Side-chain changes in an antibody Fv directed at a bacterial SCP2 domain-containing protein

The binder covers a largely hydrophobic surface of this SCP2 domain-containing protein, formed by two short helical stretches and the lysine-bearing loop between them. All structures and changes in binding described here are computed rather than measured. Residues are numbered sequentially along each chain, not by an antibody numbering scheme.

Target sequence: MTPDVIDTLITELGKSFKKGVFSAQATFYFQMGSHGATATVDGESSAFERGKTVESPDCTCQTSEEMFRKIWFEGYRPGLLDFIGGKIKTNNPLMLQQFLQAFGK

Starting design: VH: EVQLVESGGGLVQPGGSLRLSCAASGFTSSSSLIHWVRQAPGKGLEWVAYIILVIGYPYYADSVKGRFTISADTSKNTAYLQMNSLRAEDTAVYYCARLVLYYDEETGEEKETTYWGQGTLVTVSS VL: DIQMTQSPSSLSASVGDRVTITCRASQSIDGYFAWYQQKPGKAPKLLIYSATNLGSGVPSRFSGSRSGTDFTLTISSLQPEDFATYYCQQVSLGSSTFGQGTKVEIK

Here is the predicted structure of the unmutated complex.
Amino acid sequence: MTPDVIDTLITELGKSFKKGVFSAQATFYFQMGSHGATATVDGESSAFERGKTVESPDCTCQTSEEMFRKIWFEGYRPGLLDFIGGKIKTNNPLMLQQFLQAFGK
Amino acid sequence: EVQLVESGGGLVQPGGSLRLSCAASGFTSSSSLIHWVRQAPGKGLEWVAYIILVIGYPYYADSVKGRFTISADTSKNTAYLQMNSLRAEDTAVYYCARLVLYYDEETGEEKETTYWGQGTLVTVSS
Amino acid sequence: DIQMTQSPSSLSASVGDRVTITCRASQSIDGYFAWYQQKPGKAPKLLIYSATNLGSGVPSRFSGSRSGTDFTLTISSLQPEDFATYYCQQVSLGSSTFGQGTKVEIK
């Protein structure tokens, strides 16, 4: 059984977290196809929960499960054309980039 | 046929304001990045601002931050550049340009192209 | 800031000559790169998109290549209609920069 994208996220991302990239608490909601996950990070820790567990996350990101796996587990570096084409949608591109930095991406 | 037509240029005094429009026709896709690019007389091309239409998030050159605002009204297929606190160095022909992603059914590939308008002249002078 | 250093600033050439124009980025570009042609009094025209791909309707004598941060536009056999100014452009998330331009003139 291949784990779904949320199980993979929860299992693998905590291992990569870089302290100090965030200075205050930030909340993220990721919608990956039919799956969702909420990330809460600060300067010391990260936590991930299945589904949307925060009513007003600071940053939202919508992408396909396939695109998410490519970025996080297959070394794909997202480019400008992915944003222009809507393959990655976000209300806060700078916070999304900061999140990627905090997890070594 | 895709066309971009700029309008709103003219003569304005320093400190004044103008609003430029870029009307598009023949577009059916929102997978676009819309630039404003300017060219001072006898000079090269200078990027001013762009907006990624799908997410609506704008970006600006340092020289215009805080003074210029790019926006888009998808219902009118039109982008705008609001220019405030104009200076003599803002004098230029202003072009809109639209980077468009499309699917080429013959090759089965996503491709890019960029359309340009013919420009509108902004002159900032006492 | 990504600077685009375009060279040469001008050149003189004859019909039939091979012409090479270069742009060097000050740092790695993880976005979009294009080449444009501009004739006096006209809007720029797309020649090369995504560094290496020929734009629609652009003659095959034009080509683009990339090696790291170095980008090259080549015209394999210059034609009378190719006398113009050429610009490179990078587009990345948050910014865009043009090269200073290269004016190609008749010798």

At the outset, heavy-chain Leu33, Ile52, Leu99 and Leu101 surround target Ile84. Heavy-chain Val54, Ile55 and Tyr57 cover target Lys89 and Pro93, while light-chain Leu93 lies against target Phe83, Pro93 and Gln97. Light-chain Asp30 forms a salt bridge with target Arg77.

Under light-chain Tyr32Phe, predicted affinity for the target holds steady. The CDR-L1 tyrosine only grazes target Leu80 and Leu81, and phenylalanine grazes Leu80 alone, while heavy-chain Leu101 loses its contact with Leu81. The hydroxyl appears to contribute little, and the starting design is retained.

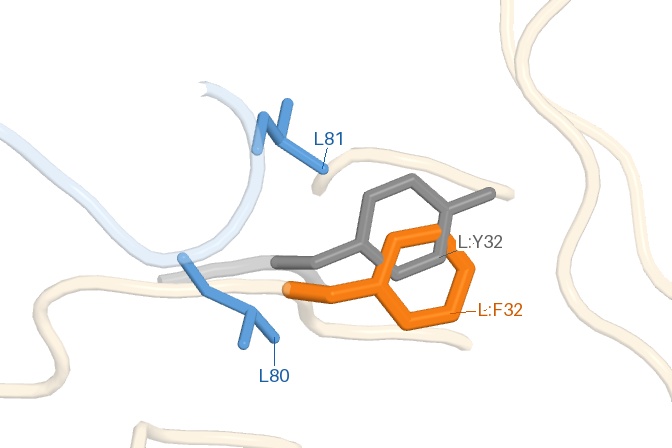
Light-chain Tyr32Phe beside target Leu80 and Leu81, with the old side chain in gray, the new one in orange and target residues in blue. Only one of the repeated predictions is pictured each time, with dashes for its possible hydrogen bonds; the description keeps to bonds found in a majority of the models.

As a result of heavy-chain Ile52Arg/Tyr57Leu/Leu99Glu, predicted affinity decreases sharply. The original residues pack against target Phe83, Ile84 and Pro93, whereas the mutant cannot be placed with confidence. Introducing two charges beside Ile84 is a plausible cause, although the changes are not separated.

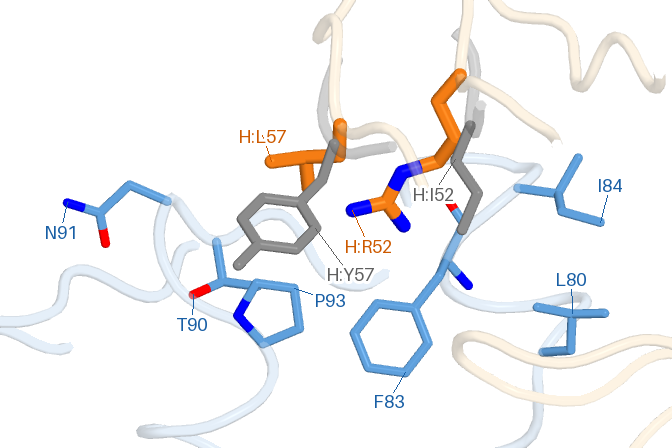
Heavy-chain Ile52Arg and Tyr57Leu, superimposed on the earlier pose, near target Phe83, Ile84 and Pro93.

For heavy-chain Ile52Val against the best design so far, the computed outcome is negative for binding. Isoleucine in CDR-H2 reaches target Phe83 and Ile84, but valine, one carbon smaller, keeps only Ile84. The position seems to need the longer side chain to fill its space.

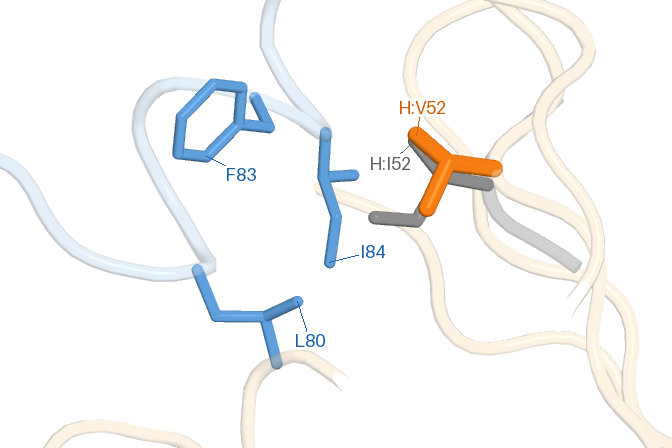
Heavy-chain Ile52Val with target Leu80, Phe83 and Ile84.

The modelled interaction of the heavy-chain Leu101Phe mutant is much weaker than that of the best design so far. Leucine in CDR-H3 rests on target Leu81 and Ile84, and with phenylalanine no reliable pose emerges. Since both are hydrophobic, the larger, rigid ring probably fails on shape.

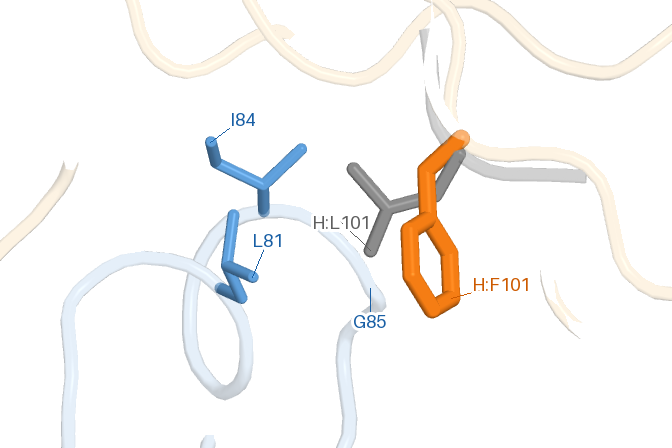
Heavy-chain Leu101Phe, overlaid on the earlier pose, with target Leu81, Ile84 and Gly85.

Heavy-chain Tyr50Arg/Ile55Arg/Leu99Met is expected to bring a large loss in affinity. Beforehand, Tyr50 brushes target Leu80, Ile55 packs on Lys89 and Pro93, and Leu99 meets Ile84. Afterwards the binding mode is uncertain. Arginines may be unwelcome beside nonpolar side chains and a lysine, but no single change can be blamed.

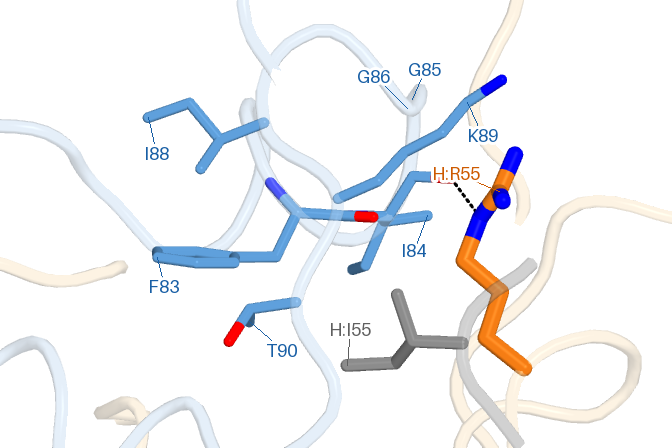
Heavy-chain Ile55Arg near target Phe83, Ile88, Lys89 and Thr90.

Under heavy-chain Leu99Tyr with light-chain Leu93Asn, predicted affinity goes down. Tyr99 preserves packing on target Ile84 and adds a hydrogen bond to its backbone. Asn93, however, gives up the leucine's contacts with target Phe83, Pro93 and Gln97 and only skims Leu80, and the binder adopts a different pose. The new bond apparently does not make up for the lost packing and rearrangement.

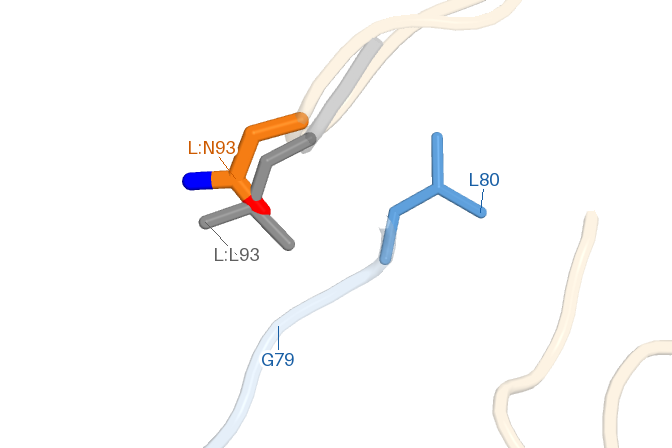
Light-chain Leu93Asn near target Gly79 and Leu80, with the old binder superimposed on the new pose.

As a result of heavy-chain Val54Thr/Thr107Glu with light-chain Gly94Arg, computed affinity increases. Where Val54 touched target Lys89, the similarly shaped threonine hydrogen-bonds to the backbone of Phe83 and packs on Gly86. Arg94 adds a light touch on target Leu94, and heavy-chain position 107 has no stable contact in either form. The hydrogen bond is an attractive explanation, though it is not tested alone. All three changes are carried forward.

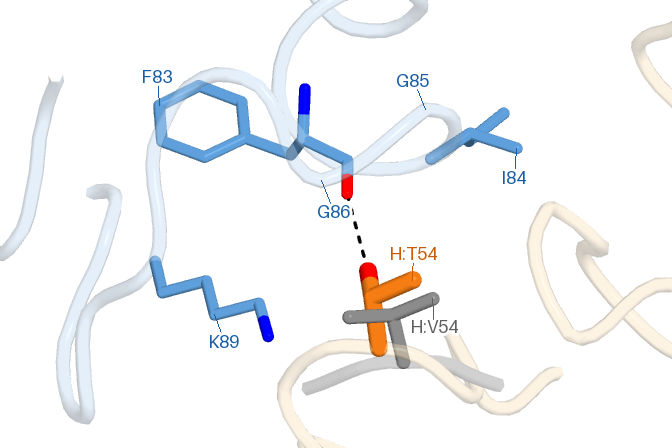
Heavy-chain Val54Thr with target Phe83, Gly86 and Lys89.

For heavy-chain Glu110Trp with light-chain Tyr32Met/Leu93Phe, the computed outcome is unfavorable for binding. Trp110 forfeits a salt bridge that the glutamate makes with target Lys87 in the best design so far. Met32 packs more closely than tyrosine on target Leu80 and Leu81. Phe93 keeps Leu80 and Phe83 but trades Pro93 and Gln97 for Gly79 as the pose shifts. Either the lost charge pair or the displaced packing could be responsible.

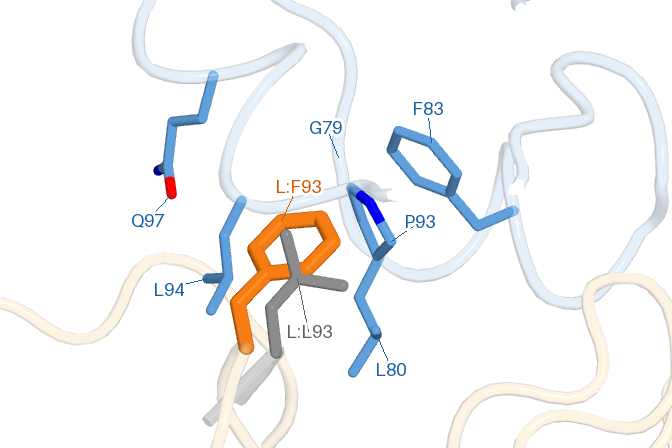
Light-chain Leu93Phe among target Gly79, Leu80, Phe83, Pro93 and Gln97.

The light-chain Ser95Gly mutant is predicted to gain binding strength over the best design so far. Neither residue contacts the target consistently, but the salt bridge from light-chain Asp30 to target Arg77, which had lapsed, returns. Glycine may let CDR-L3 settle differently, an indirect effect that the contacts cannot establish. The change is kept.

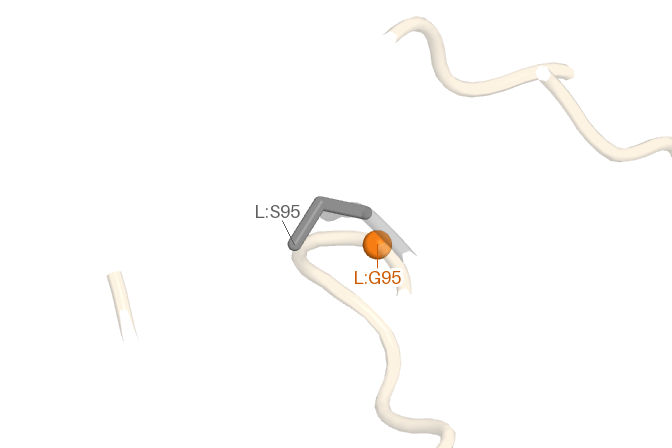
Light-chain Ser95Gly, with no target residue close enough to be drawn.

The expectation for heavy-chain Ser32Met/Ile55Asn with light-chain Asp30Tyr is a steep fall in affinity. Ser32 makes only marginal contact with target Ile84, but Ile55 now spans Phe83, Lys89 and Pro93, and Asp30 pairs with Arg77. The mutant has no dependable pose, perhaps because it removes a hydrophobic side chain and a salt bridge together.

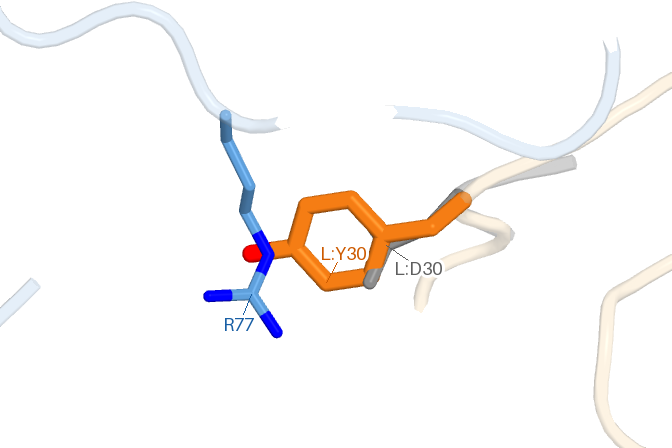
Light-chain Asp30Tyr, placed on the earlier pose, with target Arg77.

Under heavy-chain Thr114Val, modelled affinity is essentially unchanged. This CDR-H3 position makes no persistent target contact with either side chain. Heavy-chain Leu99 loses its packing on target Ile84 without evident cost, and the change is not adopted.

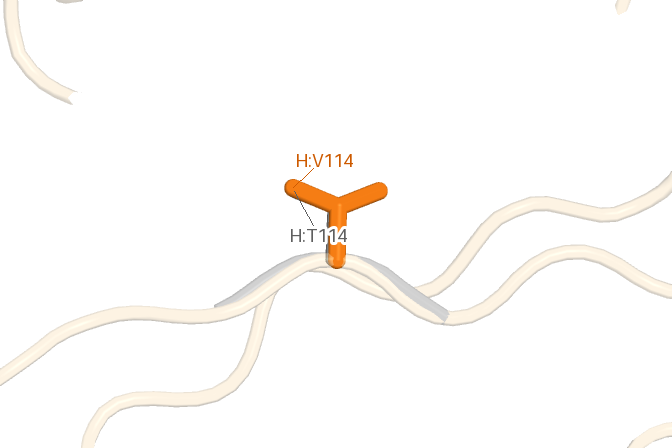
Heavy-chain Thr114Val, with no target residue near enough to be shown.

As a result of heavy-chain Tyr57Ala, predicted affinity decreases. The tyrosine lies against target Pro93 and Leu94, and alanine reaches neither. Aromatic rings pack well against proline, so the loss probably reflects the uncovering of this patch.

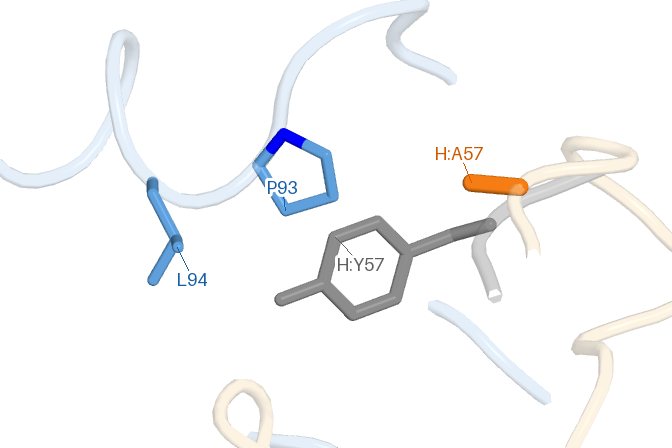
Heavy-chain Tyr57Ala with target Pro93 and Leu94.

For heavy-chain Ile52Gly with light-chain Leu93Thr, the computed outcome is strongly negative for binding. Ile52 packs on target Ile84, and Leu93 on Leu80, Phe83, Pro93 and Gln97. With both cut back, no convincing complex is obtained. Their shares of the loss are unknown, but it agrees with the earlier cost of shortening Ile52.

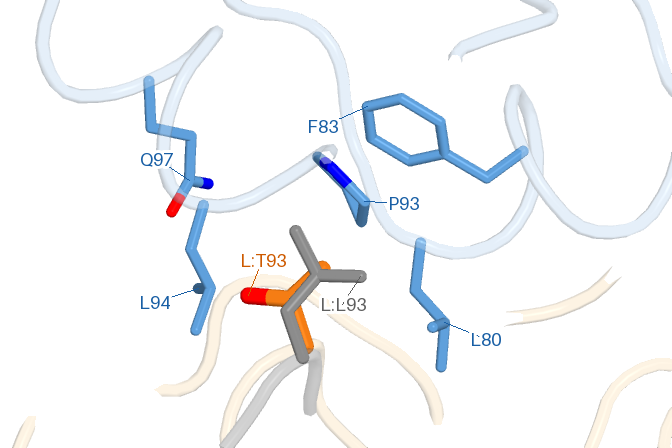
Light-chain Leu93Thr, superimposed on the earlier pose, with target Leu80, Phe83, Pro93 and Gln97.

The heavy-chain Leu33Met mutant roughly keeps the predicted binding strength of the best design so far. Methionine covers target Leu80 and Ile84 just as leucine does, although heavy-chain Leu99 slips off Ile84. A flexible nonpolar side chain of similar size seems to serve equally well, and leucine stays.

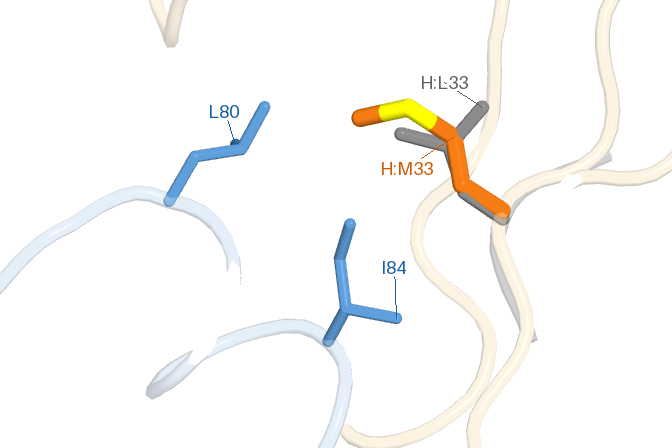
Heavy-chain Leu33Met with target Leu80 and Ile84.

Heavy-chain Pro58Thr with light-chain Tyr32Trp is expected to give a gain in affinity. Heavy-chain position 58 has no steady target contact before or after. Tryptophan turns the tyrosine's glancing approach to target Leu80 and Leu81 into packing on Leu81. The broader ring may explain the gain, though an effect of Thr58 on CDR-H2 cannot be excluded. Both changes are kept.

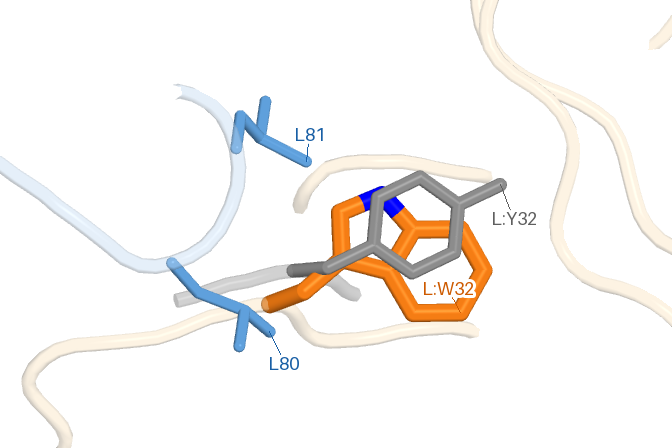
Light-chain Tyr32Trp with target Leu80 and Leu81.

The best design overall combines heavy-chain Val54Thr/Pro58Thr/Thr107Glu with light-chain Tyr32Trp/Gly94Arg/Ser95Gly. It is predicted to bind far better than the starting design, and its interface is modelled with confidence.

Final design: VH: EVQLVESGGGLVQPGGSLRLSCAASGFTSSSSLIHWVRQAPGKGLEWVAYIILTIGYTYYADSVKGRFTISADTSKNTAYLQMNSLRAEDTAVYYCARLVLYYDEEEGEEKETTYWGQGTLVTVSS VL: DIQMTQSPSSLSASVGDRVTITCRASQSIDGWFAWYQQKPGKAPKLLIYSATNLGSGVPSRFSGSRSGTDFTLTISSLQPEDFATYYCQQVSLRGSTFGQGTKVEIK

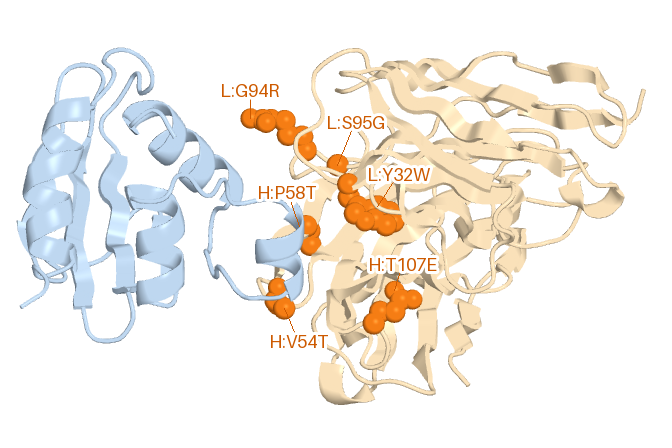
The whole final complex, with the target in pale blue, the binder in pale orange and side chains that differ from the start as orange spheres.

The predictions favor closely fitted nonpolar side chains around target Leu80, Leu81, Phe83 and Ile84: isoleucine at heavy-chain 52, leucine at heavy-chain 99 and 101, and leucine or methionine at heavy-chain 33. Target Pro93 is best covered by heavy-chain Tyr57 and Ile55 and light-chain Leu93. Heavy-chain Thr54, which in the final model hydrogen-bonds to the backbone of target Phe83 and Ile84, and light-chain Trp32, on target Leu81, are also favored, though each arrives with other changes. Glycine is preferred at light-chain 95, and acidic partners for target Arg77 and Lys87 may help. The predictions argue against shrinking heavy-chain Ile52 or Tyr57 and against phenylalanine at heavy-chain 101. On the evidence of combined changes only, they also discourage replacing light-chain Leu93 or exchanging the nonpolar side chains around target Ile84 and Pro93 for charged or polar ones.